The target is a blue (type 1) copper domain-containing protein from Gemmatimonadota.

Target sequence, possibly one domain of the protein: MQRLLILTTALTALAACSEHSAPSGVGGTTVAVEDNRFTPQQLPIASGSTVTWQWRGGSLHNVTFDDGPTSTTQEDGQFQRQFTAAGTYPYHCTIHGLAMSGSVVVQ

Starting nanobody, numbered sequentially along the chain: EVQLQASGGGFVQPGGSLRLSCAASGATSSTYGSGWFRQAPGKEREFVSAIFVGARRPHYYADSVKGRFTISRDNSKNTVYLQMNSLRAEDTATYYCAWLLFGAGGGLNLYWGQGTQVTVSS

Structure prediction before any mutation:
């Protein structure tokens, strides 16, 4: 009769890398406000979705819609708008004009 | 598929006036906006003025030109105009017109004209 000593040292040192890949500003319901563009420029969403614009650059920008809520001019932070009715909702930055424009496409 | 022809540049003394024109040809029925940018030597291209079609507030101006420049549009001629009054030396630049159109699927496409030179000098 031999009893084997089972040394179970389960040292689970999880080196938790605190690096989470931040979601890109592309896809879903988020738009990155960059210097000097909106990414993605065109954002398709489902009816009833809330879109979040997240400032990622260092310069002053705004999100200006013809038909509804408009952000302040800011260099960081966020802006949100809920969309219900189907259609295409163009917007622009009033500082950068035509060259910094985008659209939300509500399906 | 859109071509832009800008004109009306020239030499003018400080305090003078010029009127720029930009005629668009081609498929313009999906226009979201049209307007003007400028670029001085050694500087980045900057926004000057725009008209956004169908907006409650359709006219926009850079702070540096407010009260001196007026943008207007003649839809029957597919032409946008920039009336430049009280011109200053710092308004010297190449002026570019631009048109922003809806593309397929609701995207936006920006088209540029060739530049027209504006020189403000004594």
């Amino acid at each position: 009769m031999q009893r084997l000593l089972i040394l179970t040292t389960a040292l689970t040192a999880l080196a938790a890398c605190s690096e989470h890949s931040a979601p890109s500003g592309v896809g879903g319901t988020t738009v990155a406000v960059e210097d000097n563009r909106f990414t993605p420029q065109q954002l398709p969403i489902a009816s009833g979705s809330t879109v979040t614009w997240q400032w990622r650059g260092g310069s002053l920008h705004n999100v200006t819609f013809d038909d509804g809520p408009t952000s302040t001019t800011q260099e960081d932070g966020q802006f949100q708008r809920q969309f219900t009715a189907a259609g295409t909702y163009p917007y622009h930055c009033t500082i950068h004009g035509l060259a910094m424009s985008g659209s939300v496409v509500v399906q | 598929e859109v071509q832009l022809q800008a004109s009306g540049g020239g030499f003018v003394q400080p305090g003078g006036s010029l009127r720029l024109s930009c005629a668009a040809s081609g498929a313009t029925s999906s226009t979201y906006g049209s307007g003007w940018f400028r670029q001085a030597p050694g500087k980045e291209r900057e926004f000057v003025s725009a008209i956004f079609v169908g907006a409650r507030r359709p006219h926009y101006y850079a702070d540096s030109v407010k009260g001196r420049f007026t943008i207007s549009r003649d839809n029957s001629k597919n032409t946008v105009y920039l009336q430049m009054n009280s011109l200053r030396a710092e308004d010297t630049a190449t002026y570019y017109c631009a048109w922003l159109l809806f593309g397929a699927g609701g995207g936006l496409n920006l088209y540029w004209g060739q530049g027209t030179q504006v020189t403000v000098s004594s």

None of these binders was made or tested, so every structure and binding effect below is computed.

The first mutant combined Y32F, F52Y and L108Q, and predicted affinity fell sharply. In the starting nanobody, Tyr32 lay against target Pro90 and hydrogen-bonded to His92, Phe52 covered target His92 and Leu98, and Leu108 rested on target Ser101 and Gly102. The mutant had no reliable binding pose, and the blame could not be assigned to one replacement.

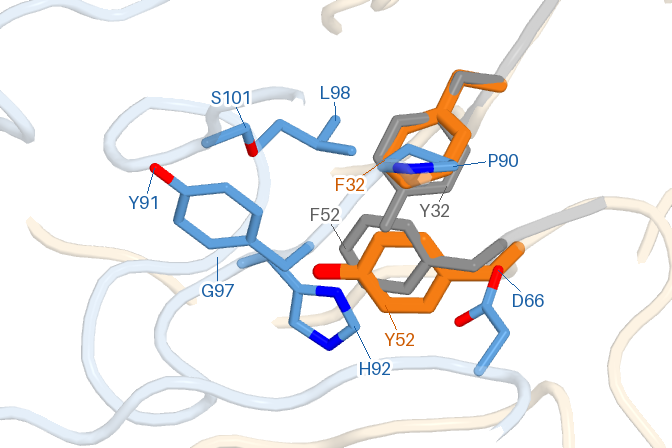
F52Y and Y32F overlaid on the starting pose near target Pro90, His92 and Leu98, with old side chains gray, new ones orange and target residues blue. Each close-up shows one of several predicted models, with close polar atoms joined by dashes; some don't hold up in repeat predictions, and the text doesn't count them.

L110E also brought a large decrease in predicted affinity. The binder's Leu110, in CDR3, had packed against target Leu98 and Ala99. With glutamate the model could not place the nanobody confidently, probably because a charged group is costly to bury against those nonpolar side chains.

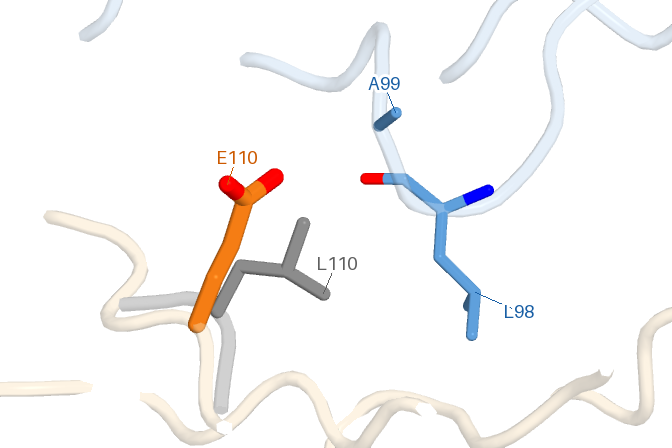
L110E overlaid on the starting pose, beside target Leu98 and Ala99.

With F52Y, G54R and G107A together, predicted affinity increased, and this mutant became the incumbent. In CDR2, Tyr52 kept the ring contacts with target His92 and Leu98, while Arg54, like the glycine before it, made no lasting contact. Ala107 only grazed target Gln42, and the binder's Tyr32 lost its hydrogen bond to His92. These contacts do not explain the gain, which belongs to the three replacements as a group.

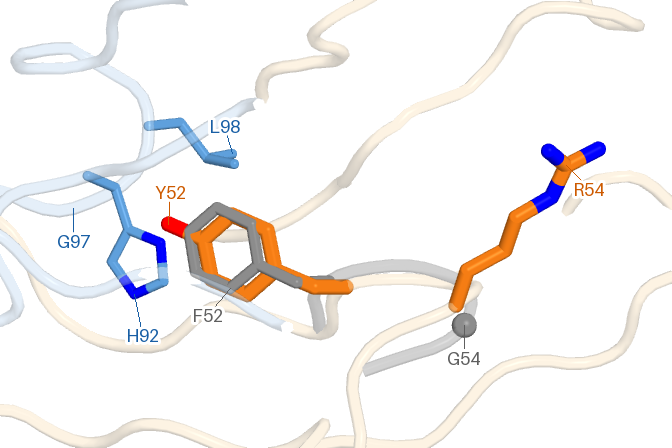
F52Y and G54R with target His92, Gly97 and Leu98.

Predicted affinity dropped steeply with G33D. The binder's Gly33, in CDR1, had just brushed target Leu98, and aspartate left no dependable pose. There may be little room for a side chain there.

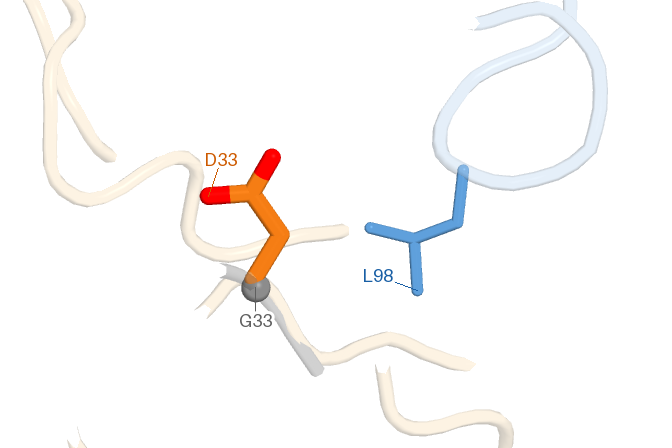
G33D overlaid on the incumbent's pose, next to target Leu98.

Next came L100F, which greatly decreased predicted affinity. Leu100 of CDR3 had pressed against target Leu98, and the phenylalanine version could not be placed with confidence. Both residues are hydrophobic, so the rigid ring was probably the wrong size or shape.

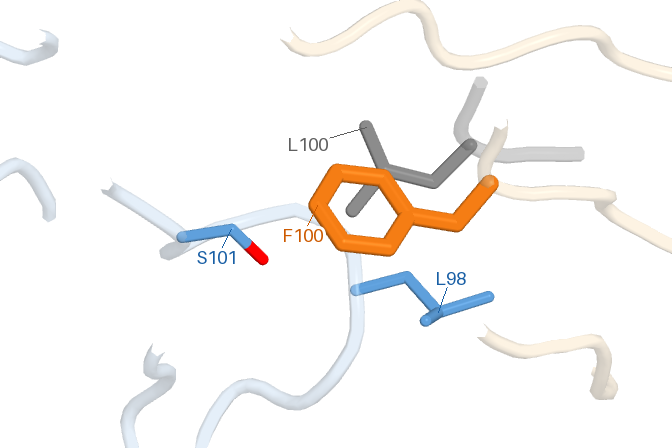
L100F with target Leu98 and Ser101.

For G33Y, predicted affinity was far below the incumbent's, again without a trustworthy pose. A small acid and a large aromatic had now both failed at this binder position, suggesting that glycine's lack of bulk, or its backbone freedom, matters beside target Leu98.

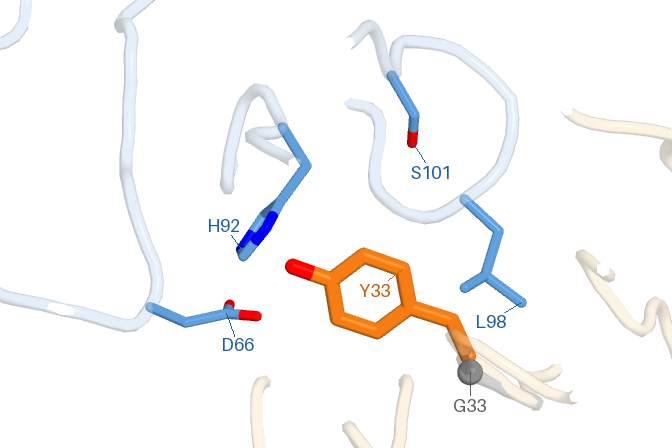
G33Y overlaid on the incumbent's pose among target Asp66, His92, Leu98 and Ser101.

G105S left predicted affinity about the same, and the incumbent stayed. This CDR3 position hydrogen-bonded to target Gln42 through its backbone, which serine did just as glycine had.

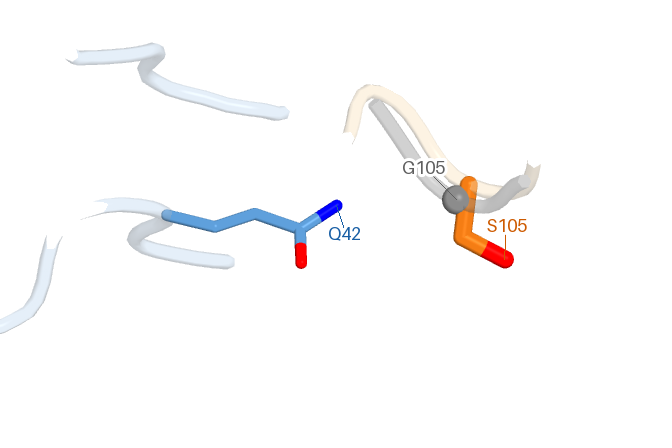
G105S beside target Gln42.

On its own, Y32F made essentially no difference to predicted affinity and was not kept. The incumbent's Tyr32 hydrogen-bonded to target Asp66 and packed against Asp66 and Pro90. Phenylalanine gave up the bond but kept the packing, so the ring seems to matter more than the hydroxyl. With F52Y also tolerated in the incumbent, L108Q became the likeliest culprit in the first mutant, though it was never tried alone.

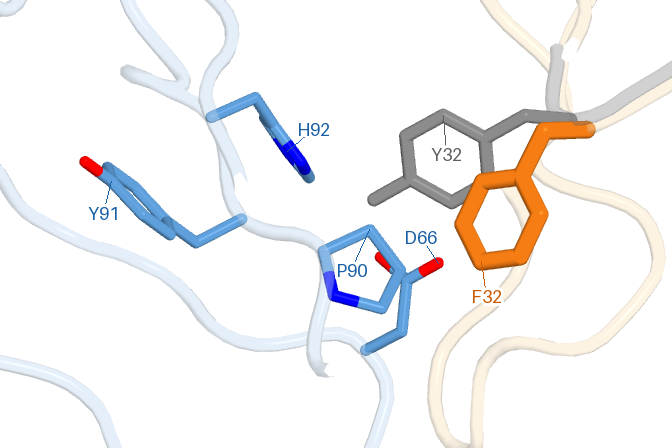
Y32F with target Asp66, Pro90, Tyr91 and His92.

A mutant carrying Y52F, A104P and G106S decreased predicted affinity. Phe52 still covered target His92 and Leu98 and added Gly97, while Pro104 lost alanine's faint contact with target Gln42. Ser106 traded glycine's backbone hydrogen bond to target Ser103 for a hydrogen bond and packing with Thr88. A reshaped CDR3 or the missing tyrosine hydroxyl could each account for the loss.

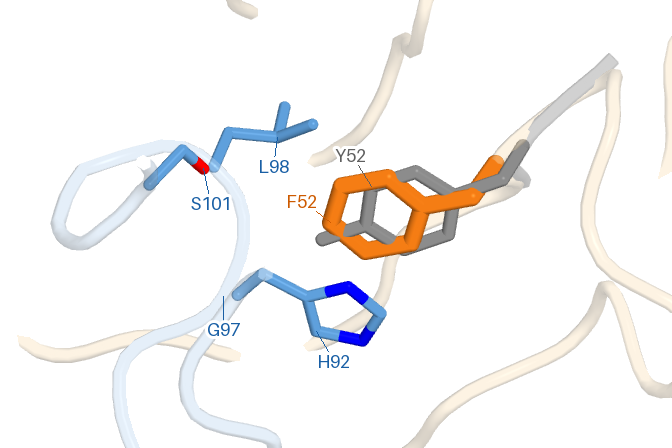
Y52F with target His92, Gly97, Leu98 and Ser101.

Combining Y32F, G35P and G105F sent predicted affinity far down, and no convincing pose emerged. Y32F had been harmless alone, which points toward the other two replacements. Proline could have distorted the binder's backbone where Gly35 skimmed target Leu98, and phenylalanine may have been too bulky where Gly105 bonded to target Gln42.

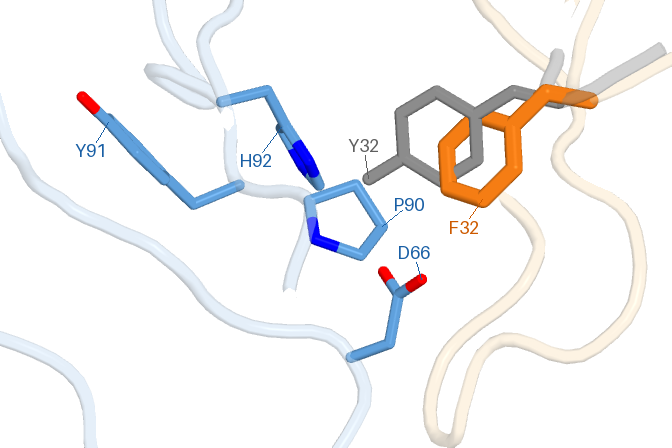
Y32F overlaid on the incumbent's pose near target Asp66, Pro90 and His92.

The single replacement F102M increased predicted affinity and gave a new incumbent. Met102 of CDR3 packed against target Thr88 and Pro90, as phenylalanine had, and the binder's Leu108 gained a contact with target Gln41. A flexible hydrophobic side chain may fit this strand surface better than a ring, letting the loop settle.

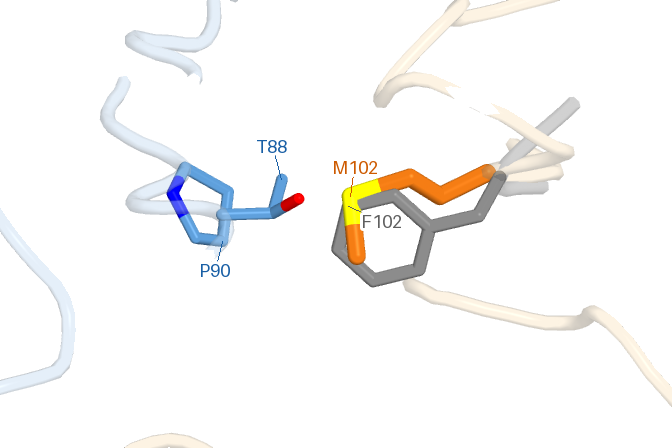
F102M against target Thr88 and Pro90.

S34L, A50G and L110G together caused a large decrease in predicted affinity, leaving the pose uncertain. All three binder positions had bordered target Leu98, Ser34 lightly and the other two closely, with Leu110 also reaching Ala99. The glycines presumably stripped away nonpolar packing, while leucine at 34 may have added crowding.

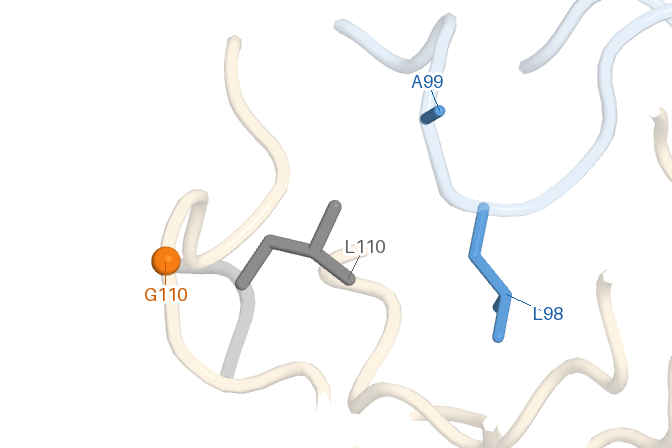
L110G overlaid on the incumbent's pose, beside target Leu98 and Ala99.

Predicted affinity fell a long way with A98L, M102H and G105N. The binder's new Leu98 packed against the target's Leu98, which alanine had hardly reached, but framework Phe37 lost its contact with that same residue. His102 no longer held target Thr88 and Pro90, and Asn105 merely brushed target Gln42 and Val105, without the backbone hydrogen bond. One new contact apparently could not repay several lost ones.

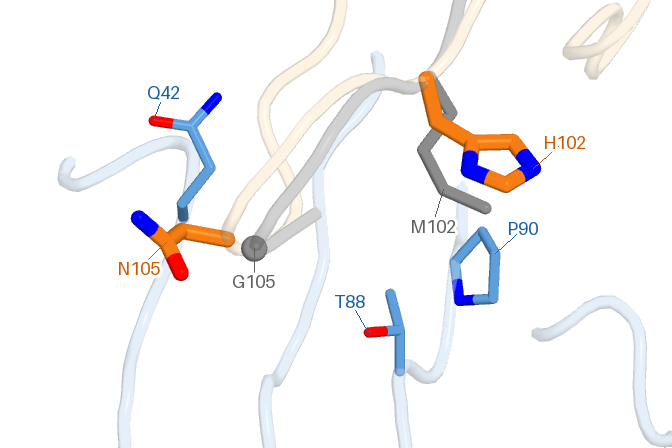
G105N and M102H with target Gln42, Thr88 and Pro90.

G35R lowered predicted affinity drastically. The binder's Gly35 had sat at the edge of target Leu98, and arginine yielded no credible complex. A long, charged side chain probably could not fit in this nonpolar space.

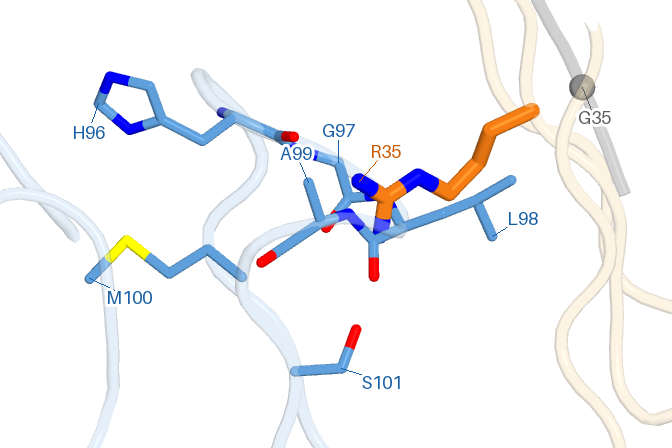
G35R overlaid on the incumbent's pose, by target residues His96 through Ser101.

When Y32E, M102N and L108S were combined, predicted affinity decreased steeply and the pose became unreliable. Tyr32 and Met102 had both covered target Pro90, and Leu108 had lain across target Gln41, Ser101 and Gly102. Smaller, polar residues likely gave up that packing, and Glu32 may also have repelled target Asp66.

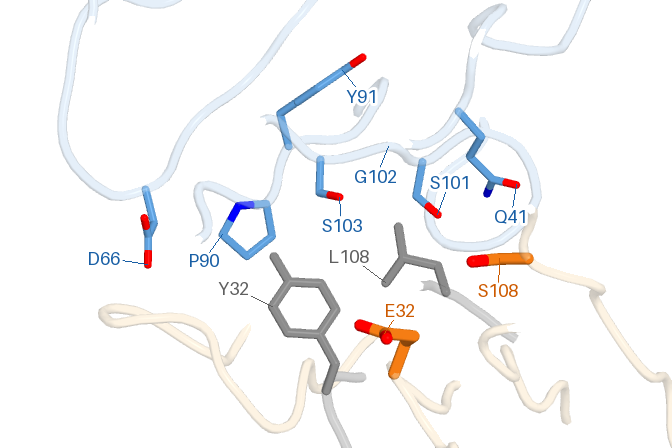
L108S and Y32E overlaid on the incumbent's pose near target Gln41, Asp66, Pro90 and Ser101.

Y52L, L100K and G105D decreased predicted affinity. In the incumbent, Tyr52 packed against target His92 and Leu98 and hydrogen-bonded to the Leu98 backbone, whereas Leu52 kept only His92. Lys100 still packed against target Leu98 and added hydrogen bonds to its backbone and to Ser101. Asp105 preserved the backbone bond to target Gln42, but the binder's Leu108 lost Gln41. The new bonds may not have offset the lost packing and the cost of burying a charge.

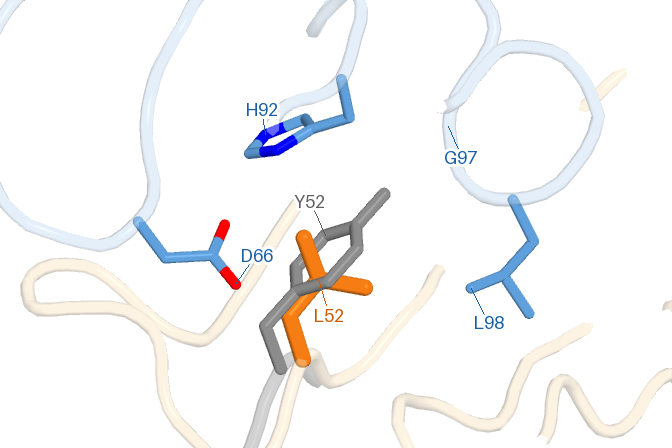
Y52L with target Asp66, His92, Gly97 and Leu98.

The best design was therefore the F102M mutant, which also carried F52Y, G54R and G107A. Its predicted affinity was far above the starting nanobody's, and its interface was modelled with confidence.

Final sequence: EVQLQASGGGFVQPGGSLRLSCAASGATSSTYGSGWFRQAPGKEREFVSAIYVRARRPHYYADSVKGRFTISRDNSKNTVYLQMNSLRAEDTATYYCAWLLMGAGGALNLYWGQGTQVTVSS

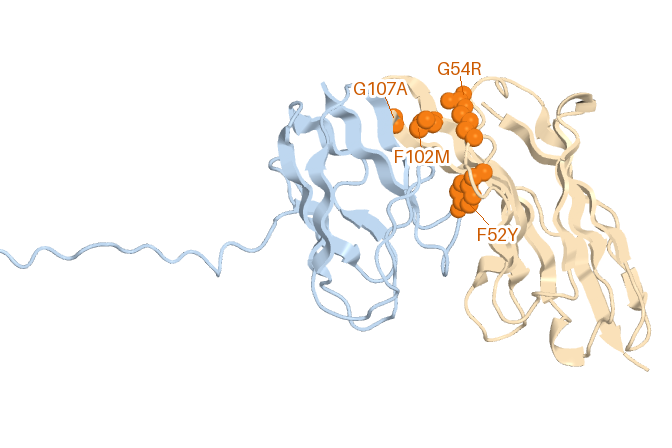
The final complex, with the target pale blue, the binder pale orange and side chains that differ from the start as orange spheres.

The predictions favor a binder that encloses target Leu98 and its loop in a close-fitting, largely nonpolar pocket. Binder Phe37, Ala50, Tyr52, Leu100 and Leu110 surround Leu98, while Phe47 covers target Ile95 to Gly97 and Tyr60 covers His92 and Thr94. Glycine is preferred at binder positions 33 and 35 beside this pocket.

Around it, the models favor an aromatic ring at binder position 32 against target Asp66 and Pro90, methionine at 102 against Thr88 and Pro90, and leucine at 108 over Gln41, Ser101 and Gly102. Backbone hydrogen bonds join binder Arg56, Gly105 and Gly106 to target Asp66, Gln42 and Ser103, respectively, with glycine or serine acceptable at 105. The changes to avoid, by these predictions, are added charge or bulk around target Leu98 and trading the binder's nonpolar contacts for polar ones.